Our target is a phage protein, with this sequence: MAELKNTITSVESTVKVTSKIKESTNLEGTVDIEKDGMKQTVLTISCNLTQNTVANVQTYPTNPNNMQLFFDNQEAAEAEVEKFRKIAKEKGKGLNCFVF
The binder is an antibody Fv, and we start from this VH and VL pair: VH: EVQLVESGGGLVQPGGSLRLSCAASGFTFKYGVTHWVRQAPGKGLEWVAVVDTFDGETNYADSVKGRFTISADTSKNTAYLQMNSLRAEDTAVYYCSRQTPEGGGPLFYWGQGTLVTVSS VL: DIQMTQSPSSLSASVGDRVTITCRASQDINNFLAWYQQKPGKAPKLLIYSATNLQSGVPSRFSGSRSGTDFTLTISSLQPEDFATYYCQQFSLYPLTLTFGQGTKVEIK

Folding the sequences together gives this model.
């Protein structure tokens, strides 16, 4: 009968080499309104998607003097922001990143 | 100035139904995530349901799945909880709360609650 | 399902005491943890988000910390208005769910 050496020191030398990858995606966009052949950017949009986080879609006026042009076309401008948000939400799923 | 106000609570018999409302006022939270959280008398907080008002995605606690339905109407800035087949253990104060995007999704905005009592 | 084990369920303390409340998650939840204070008859109030970040308007005597799956709320010097029930809460993404700890009632000694 093989004697057990009572060796708690019986250590299998194992080496684990690991790494971690943390992914992020930055989405940026603009909303442009063309009136009478002239195109103006009224909003910028951004969303920073980082793996295992939450994110928010943010919009910023580009120029306070464009506010009337934005308000006159607000429904259509907001519809473009909603398209951006849909894209951001879909990309967020691949990162385990919930977009608000 | 953001306020959440629950309504629709009351006394109901077992097997009955109630519909709770959570009206938001002040700035509109069109792209928000709304939860219902309940608290039985003398007990802790229990999550009930969630709706993402942008895409209508929902989820439920196992204890209410199949009996409760959460929904939202963004034109009215209101979320709803339809409660069917009510049981005595559903007796609780029901809070609505809004999940915020900062730091892993805390519940920052809370209503003051509406009491649901399920009793014969 | 992620389980949150909060301890203690209650404690008695005096004004000026250092109070520590612990939550342990059943698996890794990153920093997706918040702490709430609730007084009788009131809605919960957010204290700490992202495990360690103090919410605006909350006194600096409150702090949160994380070590792996163990999360701690500390009140460095208990004040009369701090006698309340405290809850930890985690959330999951895809699908969205929330889980609360069982609560810790902090009572006057």
């Amino acid at each position: 009968m093989a004697e057990l050496k009572n060796t708690i020191t019986s250590v299998e030398s194992t080496v684990k080499v690991t790494s971690k990858i943390k992914e992020s995606t930055n989405l940026e966009g603009t909303v442009d309104i063309e009136k009478d052949g002239m195109k103006q950017t009224v909003l910028t949009i951004s969303c920073n998607l980082t793996q295992n986080t939450v994110a928010n879609v943010q919009t910023y006026p580009t120029n306070p003097n464009n506010m009337q042009l934005f308000f006159d076309n607000q429904e259509a401008a907001e519809a473009e922001v909603e398209k951006f948000r849909k894209i951001a939400k879909e990309k967020g799923k691949g990162l385990n990143c919930f977009v608000f | 100035e953001v306020q959440l106000v629950e309504s629709g609570g009351g006394l109901v018999q077992p097997g009955g139904s109630l519909r709770l409302s959570c009206a938001a006022s002040g700035f509109t939270f069109k792209y928000g995530v709304t939860h219902w959280v309940r608290q039985a008398p003398g007990k802790g907080l229990e999550w009930v349901a969630v709706v993402d008002t942008f895409d209508g995605e929902t989820n439920y606690a196992d204890s209410v799945k199949g009996r409760f339905t959460i929904s939202a109407d963004t034109s009215k800035n209101t979320a709803y909880l339809q409660m069917n087949s009510l049981r005595a253990e559903d007796t609780a104060v029901y809070y609505c709360s809004r999940q915020t995007p900062e730091g892993g999704g805390p519940l920052f905005y809370w209503g003051q609650g509406t009491l649901v009592t399920v009793s014969s | 399902d992620i389980q949150m084990t909060q301890s203690p369920s209650s404690l008695s303390a005096s004004v000026g005491d250092r109070v520590t409340i612990t939550c342990r998650a059943s698996q890794d939840i990153n920093n997706f943890l918040a702490w709430y204070q609730q007084k009788p008859g009131k809605a919960p109030k957010l204290l700490i988000y992202s495990a360690t970040n103090l919410q605006s308007g909350v006194p600096s005597r409150f702090s949160g910390s994380r070590s792996g799956t163990d999360f701690t709320l500390t009140i460095s010097s208990l004040q009369p208005e701090d006698f309340a029930t405290y809850y930890c809460q985690q959330f999951s993404l895809y699908p969205l769910t929330l889980t609360f700890g069982q609560g810790t009632k902090v009572e006057i000694k």

Residues are numbered sequentially along each chain shown. Every structure and outcome here is computed, one model's view of the interface and not a laboratory measurement.

The starting design sits across a mixed surface. On the target's helices lie acidic E82 and basic R85, K86, K89 and K93; on its strands lie greasy V54, F98 and F100. In VH, K30 and D52 form salt bridges with E82 and K89, Y31 hydrogen-bonds to E82, and F54 lies over the helix. V33, Q99 and P101 reach the strands. In VL, F32 touches N52 and T53, F91 touches V54, and L93, Y94 and L96 cover the patch around F98, with Y94 also hydrogen-bonding to the backbone of C97.

Step 1: VH T100L/P101V

If we introduce T100L/P101V in CDR-H3, what we will see is much looser predicted binding, so the starting design stays. T100 only grazes the target's F100, while P101 packs against N56 and F100. The variant's modelled placement is too uncertain to show what replaces those contacts, and the contacts don't explain the drop.

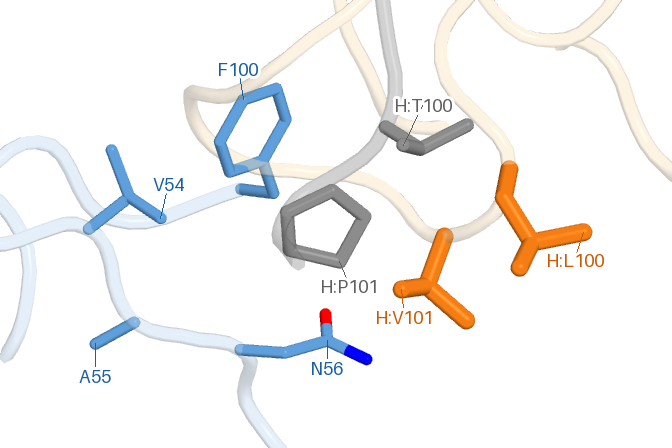
VH T100L/P101V laid onto the earlier design's pose, with old side chains gray, new ones orange, and the target's V54, A55, N56 and F100 blue. Dashes in these pictures mark polar contacts in a single prediction; the text counts only contacts that most of the models share.

Step 2: VH Y31Q/Q99M

Annotation for the binder: Y31Q (CDR-H1) with Q99M (CDR-H3) is predicted to make it bind the target better. Both carry forward. Q31 gives up the hydrogen bond to E82 and most of the packing, and K30 loses its salt bridge there. M99, however, now covers F98 as well as F100. Perhaps its greasy side chain suits those two rings better than polar glutamine, though the pair was not separated.

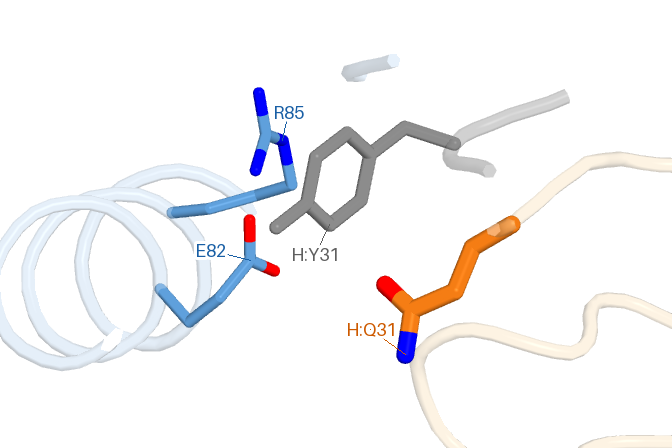
VH Y31Q beside the target's E82 and R85.

Step 3: VH Q31Y/T100S

Against the target, the Q31Y/T100S variant is predicted to perform worse than the best design so far, which stays. Y31 recovers its hydrogen bond to E82, and S100 grazes the target's F100 just as T100 did. Meanwhile P101 lets go of N56. That loss may contribute, but we can't say which mutation is responsible.

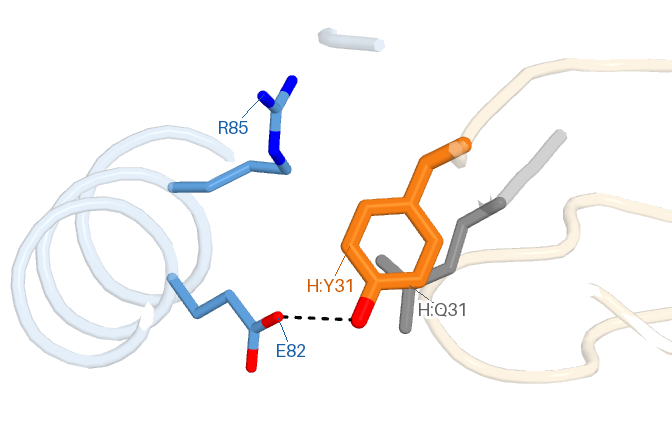
VH Q31Y beside the target's E82 and R85.

Step 4: VH T100S, VL S92N

With T100S in CDR-H3 and S92N in CDR-L3, the predicted hold of the binder on the target loosens greatly, and neither is kept. These look like mild changes: T100 had only a slight contact with F100, and S92 had no steady one. The variant's pose can't be trusted, so the contacts leave the size of the drop unexplained.

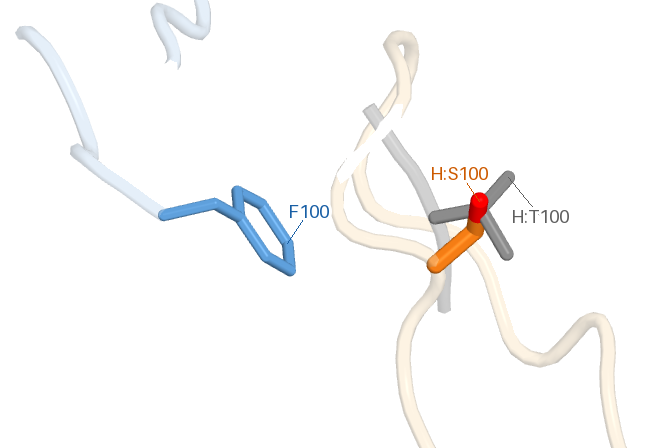
VH T100S beside the target's F100.

Step 5: VH F54L, VL L96E

If we introduce F54L in CDR-H2 and L96E in CDR-L3, what we will see is far looser predicted binding; the best design so far is unchanged. F54 spreads over E82, R85, K86 and K89, and L96 packs on F98. No reliable pose shows the new contacts. A likely contributor is E96, which would put a charge against a greasy ring.

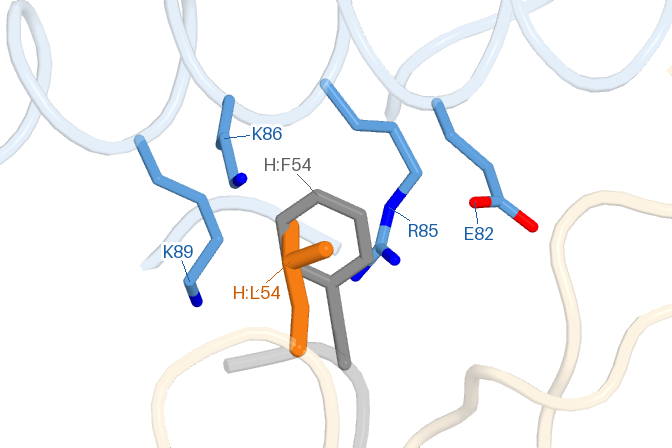
VH F54L beside the target's E82, R85, K86 and K89.

Step 6: VH F54V/G104R

Annotation for the binder: F54V (CDR-H2) with G104R (CDR-H3) is predicted to make it bind the target much worse. Both are dropped. Valine is smaller than phenylalanine and may cover less of the helix, where F54 touches four residues. G104 merely brushes the target's V54, and the model does not settle on where R104 would go.

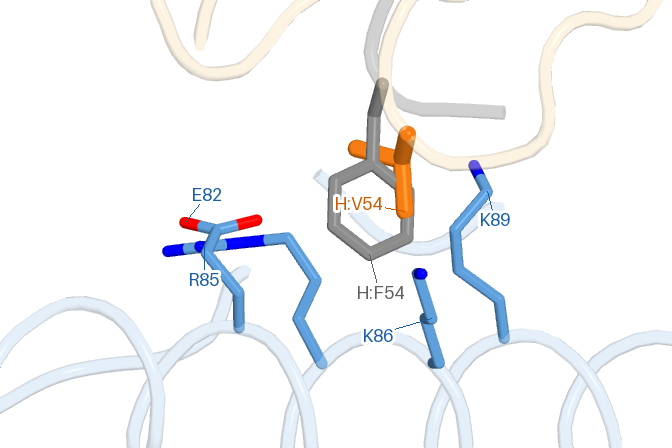
VH F54V beside the target's E82, R85, K86 and K89.

Step 7: VH F54Y/G104F

Against the target, the F54Y/G104F variant is predicted to perform far worse than the best design so far, which we keep. Yet Y54 still packs on R85 and K89 and adds F100, losing E82 and K86, while F104 gains packing on the target's V54. On contacts alone, this result is not explained.

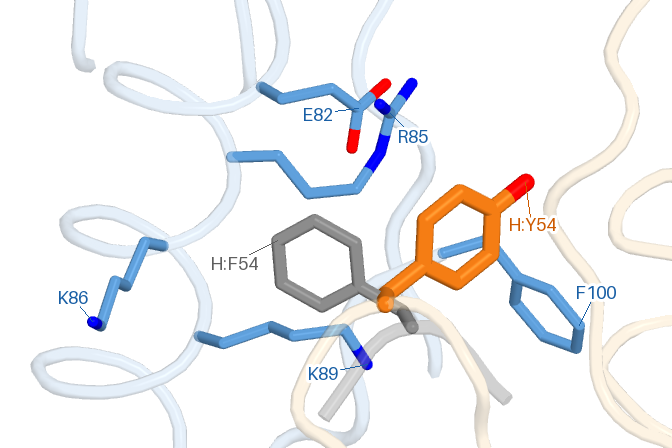
VH F54Y beside the target's E82, R85, K86, K89 and F100.

Step 8: VH G105R, VL Y94R

With G105R in CDR-H3 and Y94R in CDR-L3, the predicted hold of the binder on the target loosens greatly, and neither goes forward. Y94 had packed on G92, K93, N96 and C97 and hydrogen-bonded to C97's backbone. The new pose is unreliable, but an arginine here would probably sit poorly near positively charged K93.

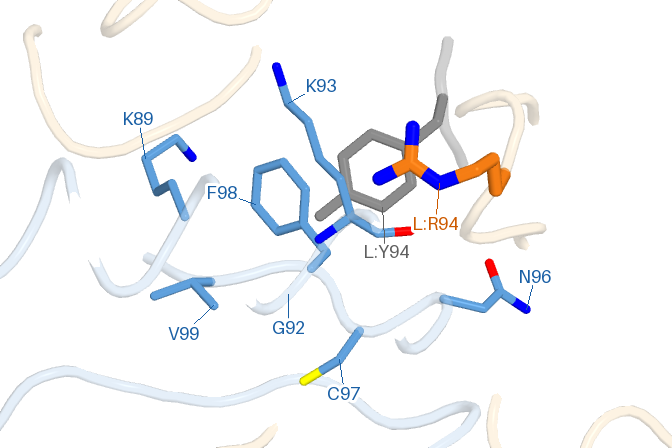
VL Y94R beside the target's K89, G92, K93, N96, C97, F98 and V99.

Step 9: VH V33A/P101A/L107V

If we introduce V33A in CDR-H1 with P101A and L107V in CDR-H3, what we will see is tighter predicted binding, and all three carry forward. A33 drops its contact with F98, A101 keeps F100 but leaves N56, and position 107 has no steady contact either way. Elsewhere, Q31 gains R85 and F100, and D52 gains F98, while F54 leaves E82, N30 in VL leaves N52 and F91 in VL leaves V54. Smaller side chains may let the neighbors settle closer, but the three were not tested apart.

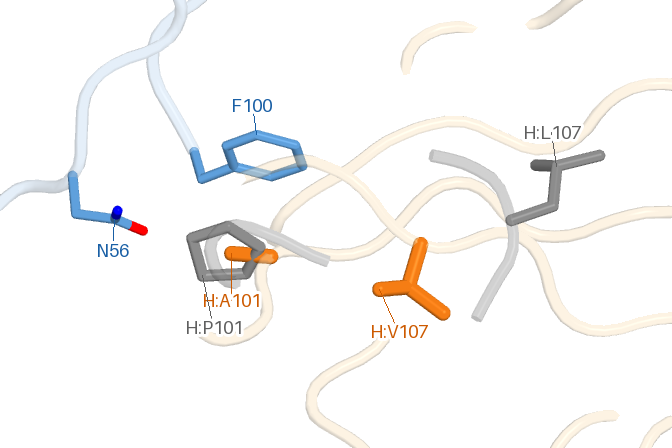
VH P101A and L107V beside the target's N56 and F100.

Step 10: VH F54K/A101V

Annotation for the binder: F54K (CDR-H2) with A101V (CDR-H3) is predicted to make it bind the target much worse, so both are set aside. F54 packs on R85, K86 and K89, and A101 on F100. No dependable pose emerges for the variant, but a lysine facing three basic residues would be expected to meet repulsion.

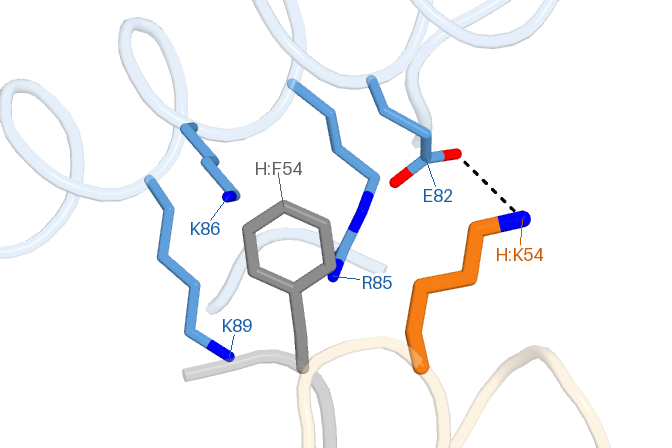
VH F54K beside the target's E82, R85, K86 and K89.

Step 11: VH Q31Y/M99Q/E102I

Against the target, the Q31Y/M99Q/E102I variant is predicted to perform far worse than the best design so far, which remains. Q31 had packed on R85 and F100, M99 on F98 and F100, and E102 on nothing steadily. The new contacts can't be read with confidence. Losing the greasy M99 may hurt, but three mutations moved together.

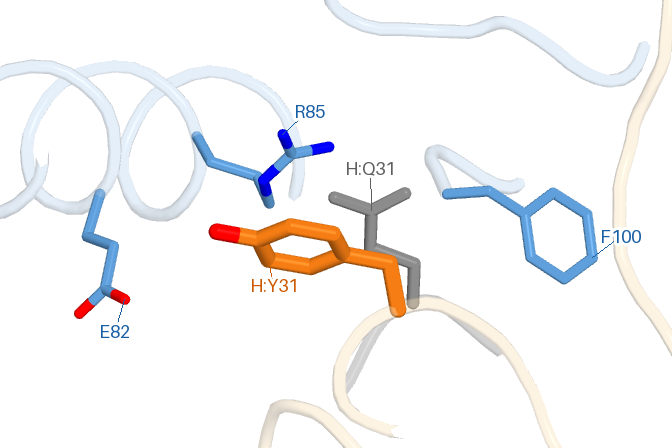
VH Q31Y beside the target's E82, R85 and F100.

Step 12: VH G32P, VL L93A

With G32P in CDR-H1 and L93A in CDR-L3, the predicted hold of the binder on the target loosens greatly; neither is kept. P32 loses G32's slight touch on F98 and F100. A93 still packs on N96 and F98, though its smaller side chain may fill the space less well. Q31 also leaves F100, and D55 in VH loses a salt bridge with K93.

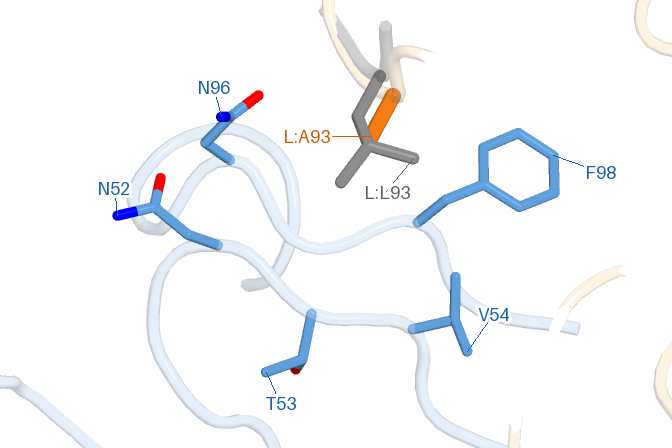
VL L93A beside the target's N52, T53, V54, N96 and F98.

Step 13: VH Q31Y/P106A

If we introduce Q31Y in CDR-H1 and P106A in CDR-H3, what we will see is tighter predicted binding, and both carry forward. Y31 hydrogen-bonds to E82 and R85 and packs on both and on F100. A106 only skims the target's V54, where P106 had packed on V54 and F100. The D55 salt bridge with K93 goes, and L93 in VL leaves N96. Tyrosine's added bonds may help here, but the same swap came with losses in other combinations, so it can't take the credit alone.

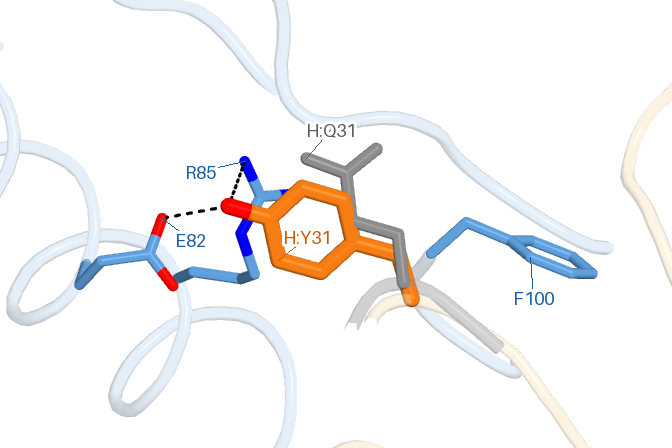
VH Q31Y beside the target's E82, R85 and F100.

Step 14: VH G32N/D52E

Annotation for the binder: G32N (CDR-H1) with D52E (CDR-H2) is predicted to make it bind the target worse. The best design so far stands. E52 keeps both the salt bridge with K89 and the packing on F98, as its matching charge would suggest. But K30 loses its salt bridge with E82 and M99 leaves F98, which may outweigh new contacts from A101 and G104 to the target's V54.

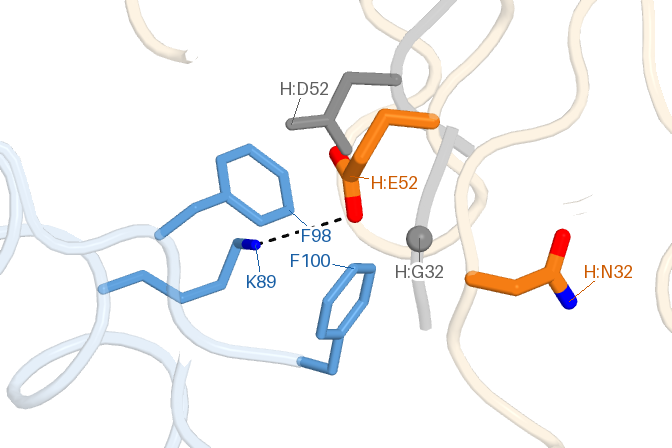
VH G32N and D52E beside the target's K89, F98 and F100.

Step 15: VH Y31Q, VL Y94T/L96I

Against the target, the variant with Y31Q in CDR-H1 and Y94T/L96I in CDR-L3 is predicted to perform far worse than the best design so far, so none is kept. Q31 loses its hydrogen bonds, and I96 still packs on F98. T94 holds only N96, giving up K93, C97 and F98; lacking an aromatic ring, it probably covers too little.

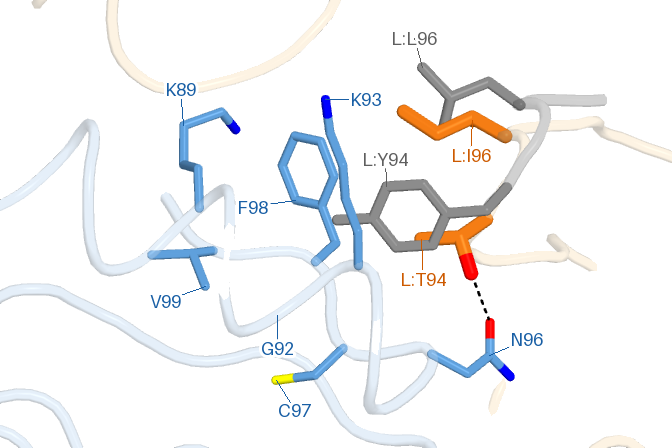
VL Y94T and L96I beside the target's K89, G92, K93, N96, C97, F98 and V99.

Step 16: VH G32D/F54Y, VL L93Y

With G32D in CDR-H1, F54Y in CDR-H2 and L93Y in CDR-L3, the predicted hold of the binder on the target loosens greatly, and all three are dropped. Y54 gains hydrogen bonds to E82 but leaves K86. Y93 adds contacts to N96 and keeps F98. Against that, K30 loses its salt bridge and M99 leaves F100. Those losses seem too small to explain so large a drop.

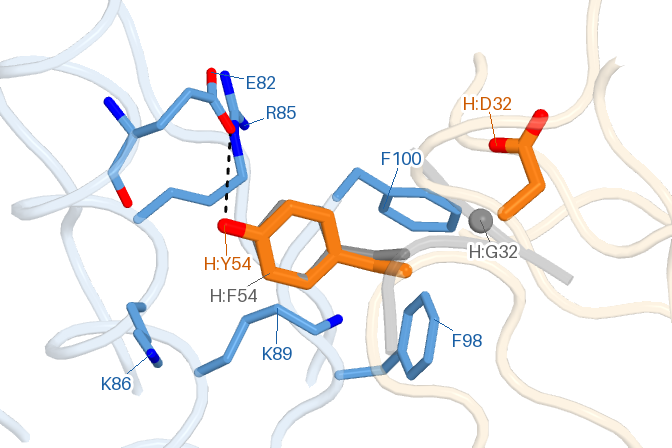
VH G32D and F54Y beside the target's E82, R85, K86, K89, F98 and F100.

Step 17: VH F54G/A101V

If we introduce F54G in CDR-H2 and A101V in CDR-H3, what we will see is steady predicted binding, about level with the best design so far, which is retained. G54 has no side chain to lay over R85, K86 and K89, and K30 loses its salt bridge. V101 still packs on F100, and D55 now packs on K89. These shifts may roughly offset one another.

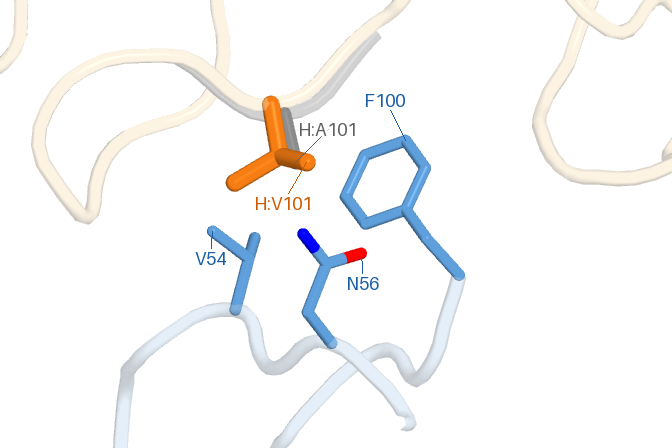
VH A101V beside the target's V54, N56 and F100.

Step 18: VH D55S, VL Y94T

Annotation for the binder: D55S (CDR-H2) with Y94T (CDR-L3) is predicted to make it bind the target worse, so neither is adopted. S55 grazes K89 much as D55 did. T94 keeps only a hydrogen bond to N96, losing the packing on K93, N96, C97 and F98. The smaller, non-aromatic side chain is a plausible cause.

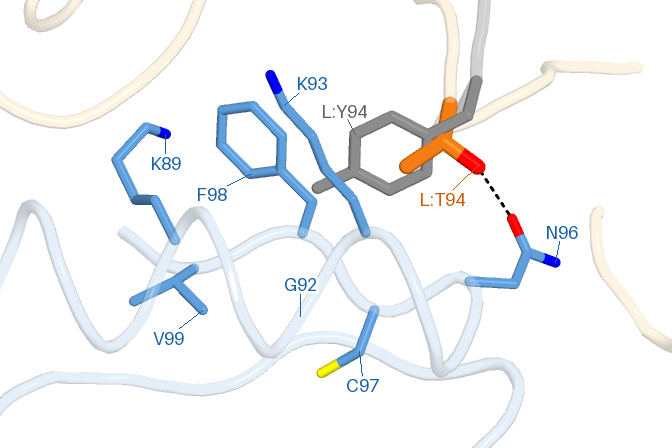
VL Y94T beside the target's K89, G92, K93, N96, C97, F98 and V99.

What this target wants

The best design overall is the one from step 13, predicted to bind far better than the start, with moderate confidence in its interface. It carries V33A, Q99M, P101A, P106A and L107V, all in VH: VH: EVQLVESGGGLVQPGGSLRLSCAASGFTFKYGATHWVRQAPGKGLEWVAVVDTFDGETNYADSVKGRFTISADTSKNTAYLQMNSLRAEDTAVYYCSRMTAEGGGAVFYWGQGTLVTVSS VL: DIQMTQSPSSLSASVGDRVTITCRASQDINNFLAWYQQKPGKAPKLLIYSATNLQSGVPSRFSGSRSGTDFTLTISSLQPEDFATYYCQQFSLYPLTLTFGQGTKVEIK

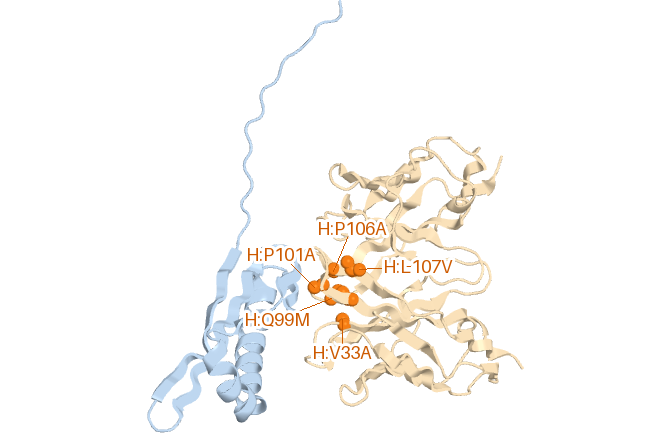
The whole final complex, target pale blue and binder pale orange, with side chains that differ from the start as orange spheres.

The predictions favor matching each part of the surface with its own chemistry. Toward the helices, VH K30 pairs with E82, and an acid at VH 52 pairs with K89. Over the strands, they favor a greasy M99 facing F98 and F100, with small A101 beside it. In VL, they favor keeping Y94 for its ring and its hydrogen bond to C97's backbone, and greasy L93 and L96 against F98.

Some positions stay open. VH 31 appears in improved designs as both glutamine and tyrosine, so its partners seem to matter. At VH 54, leucine, valine, tyrosine and lysine all came with large predicted losses, yet glycine paired with A101V held level, so phenylalanine is a sensible choice but not a proven need.

What to avoid, on these predictions: added positive charge near R85, K86, K89 and K93, a charge at VL 96, and changes to VH G32 or T100, which lost ground in every combination tried. Most mutations came in groups, so treat each of these as a lead to test singly.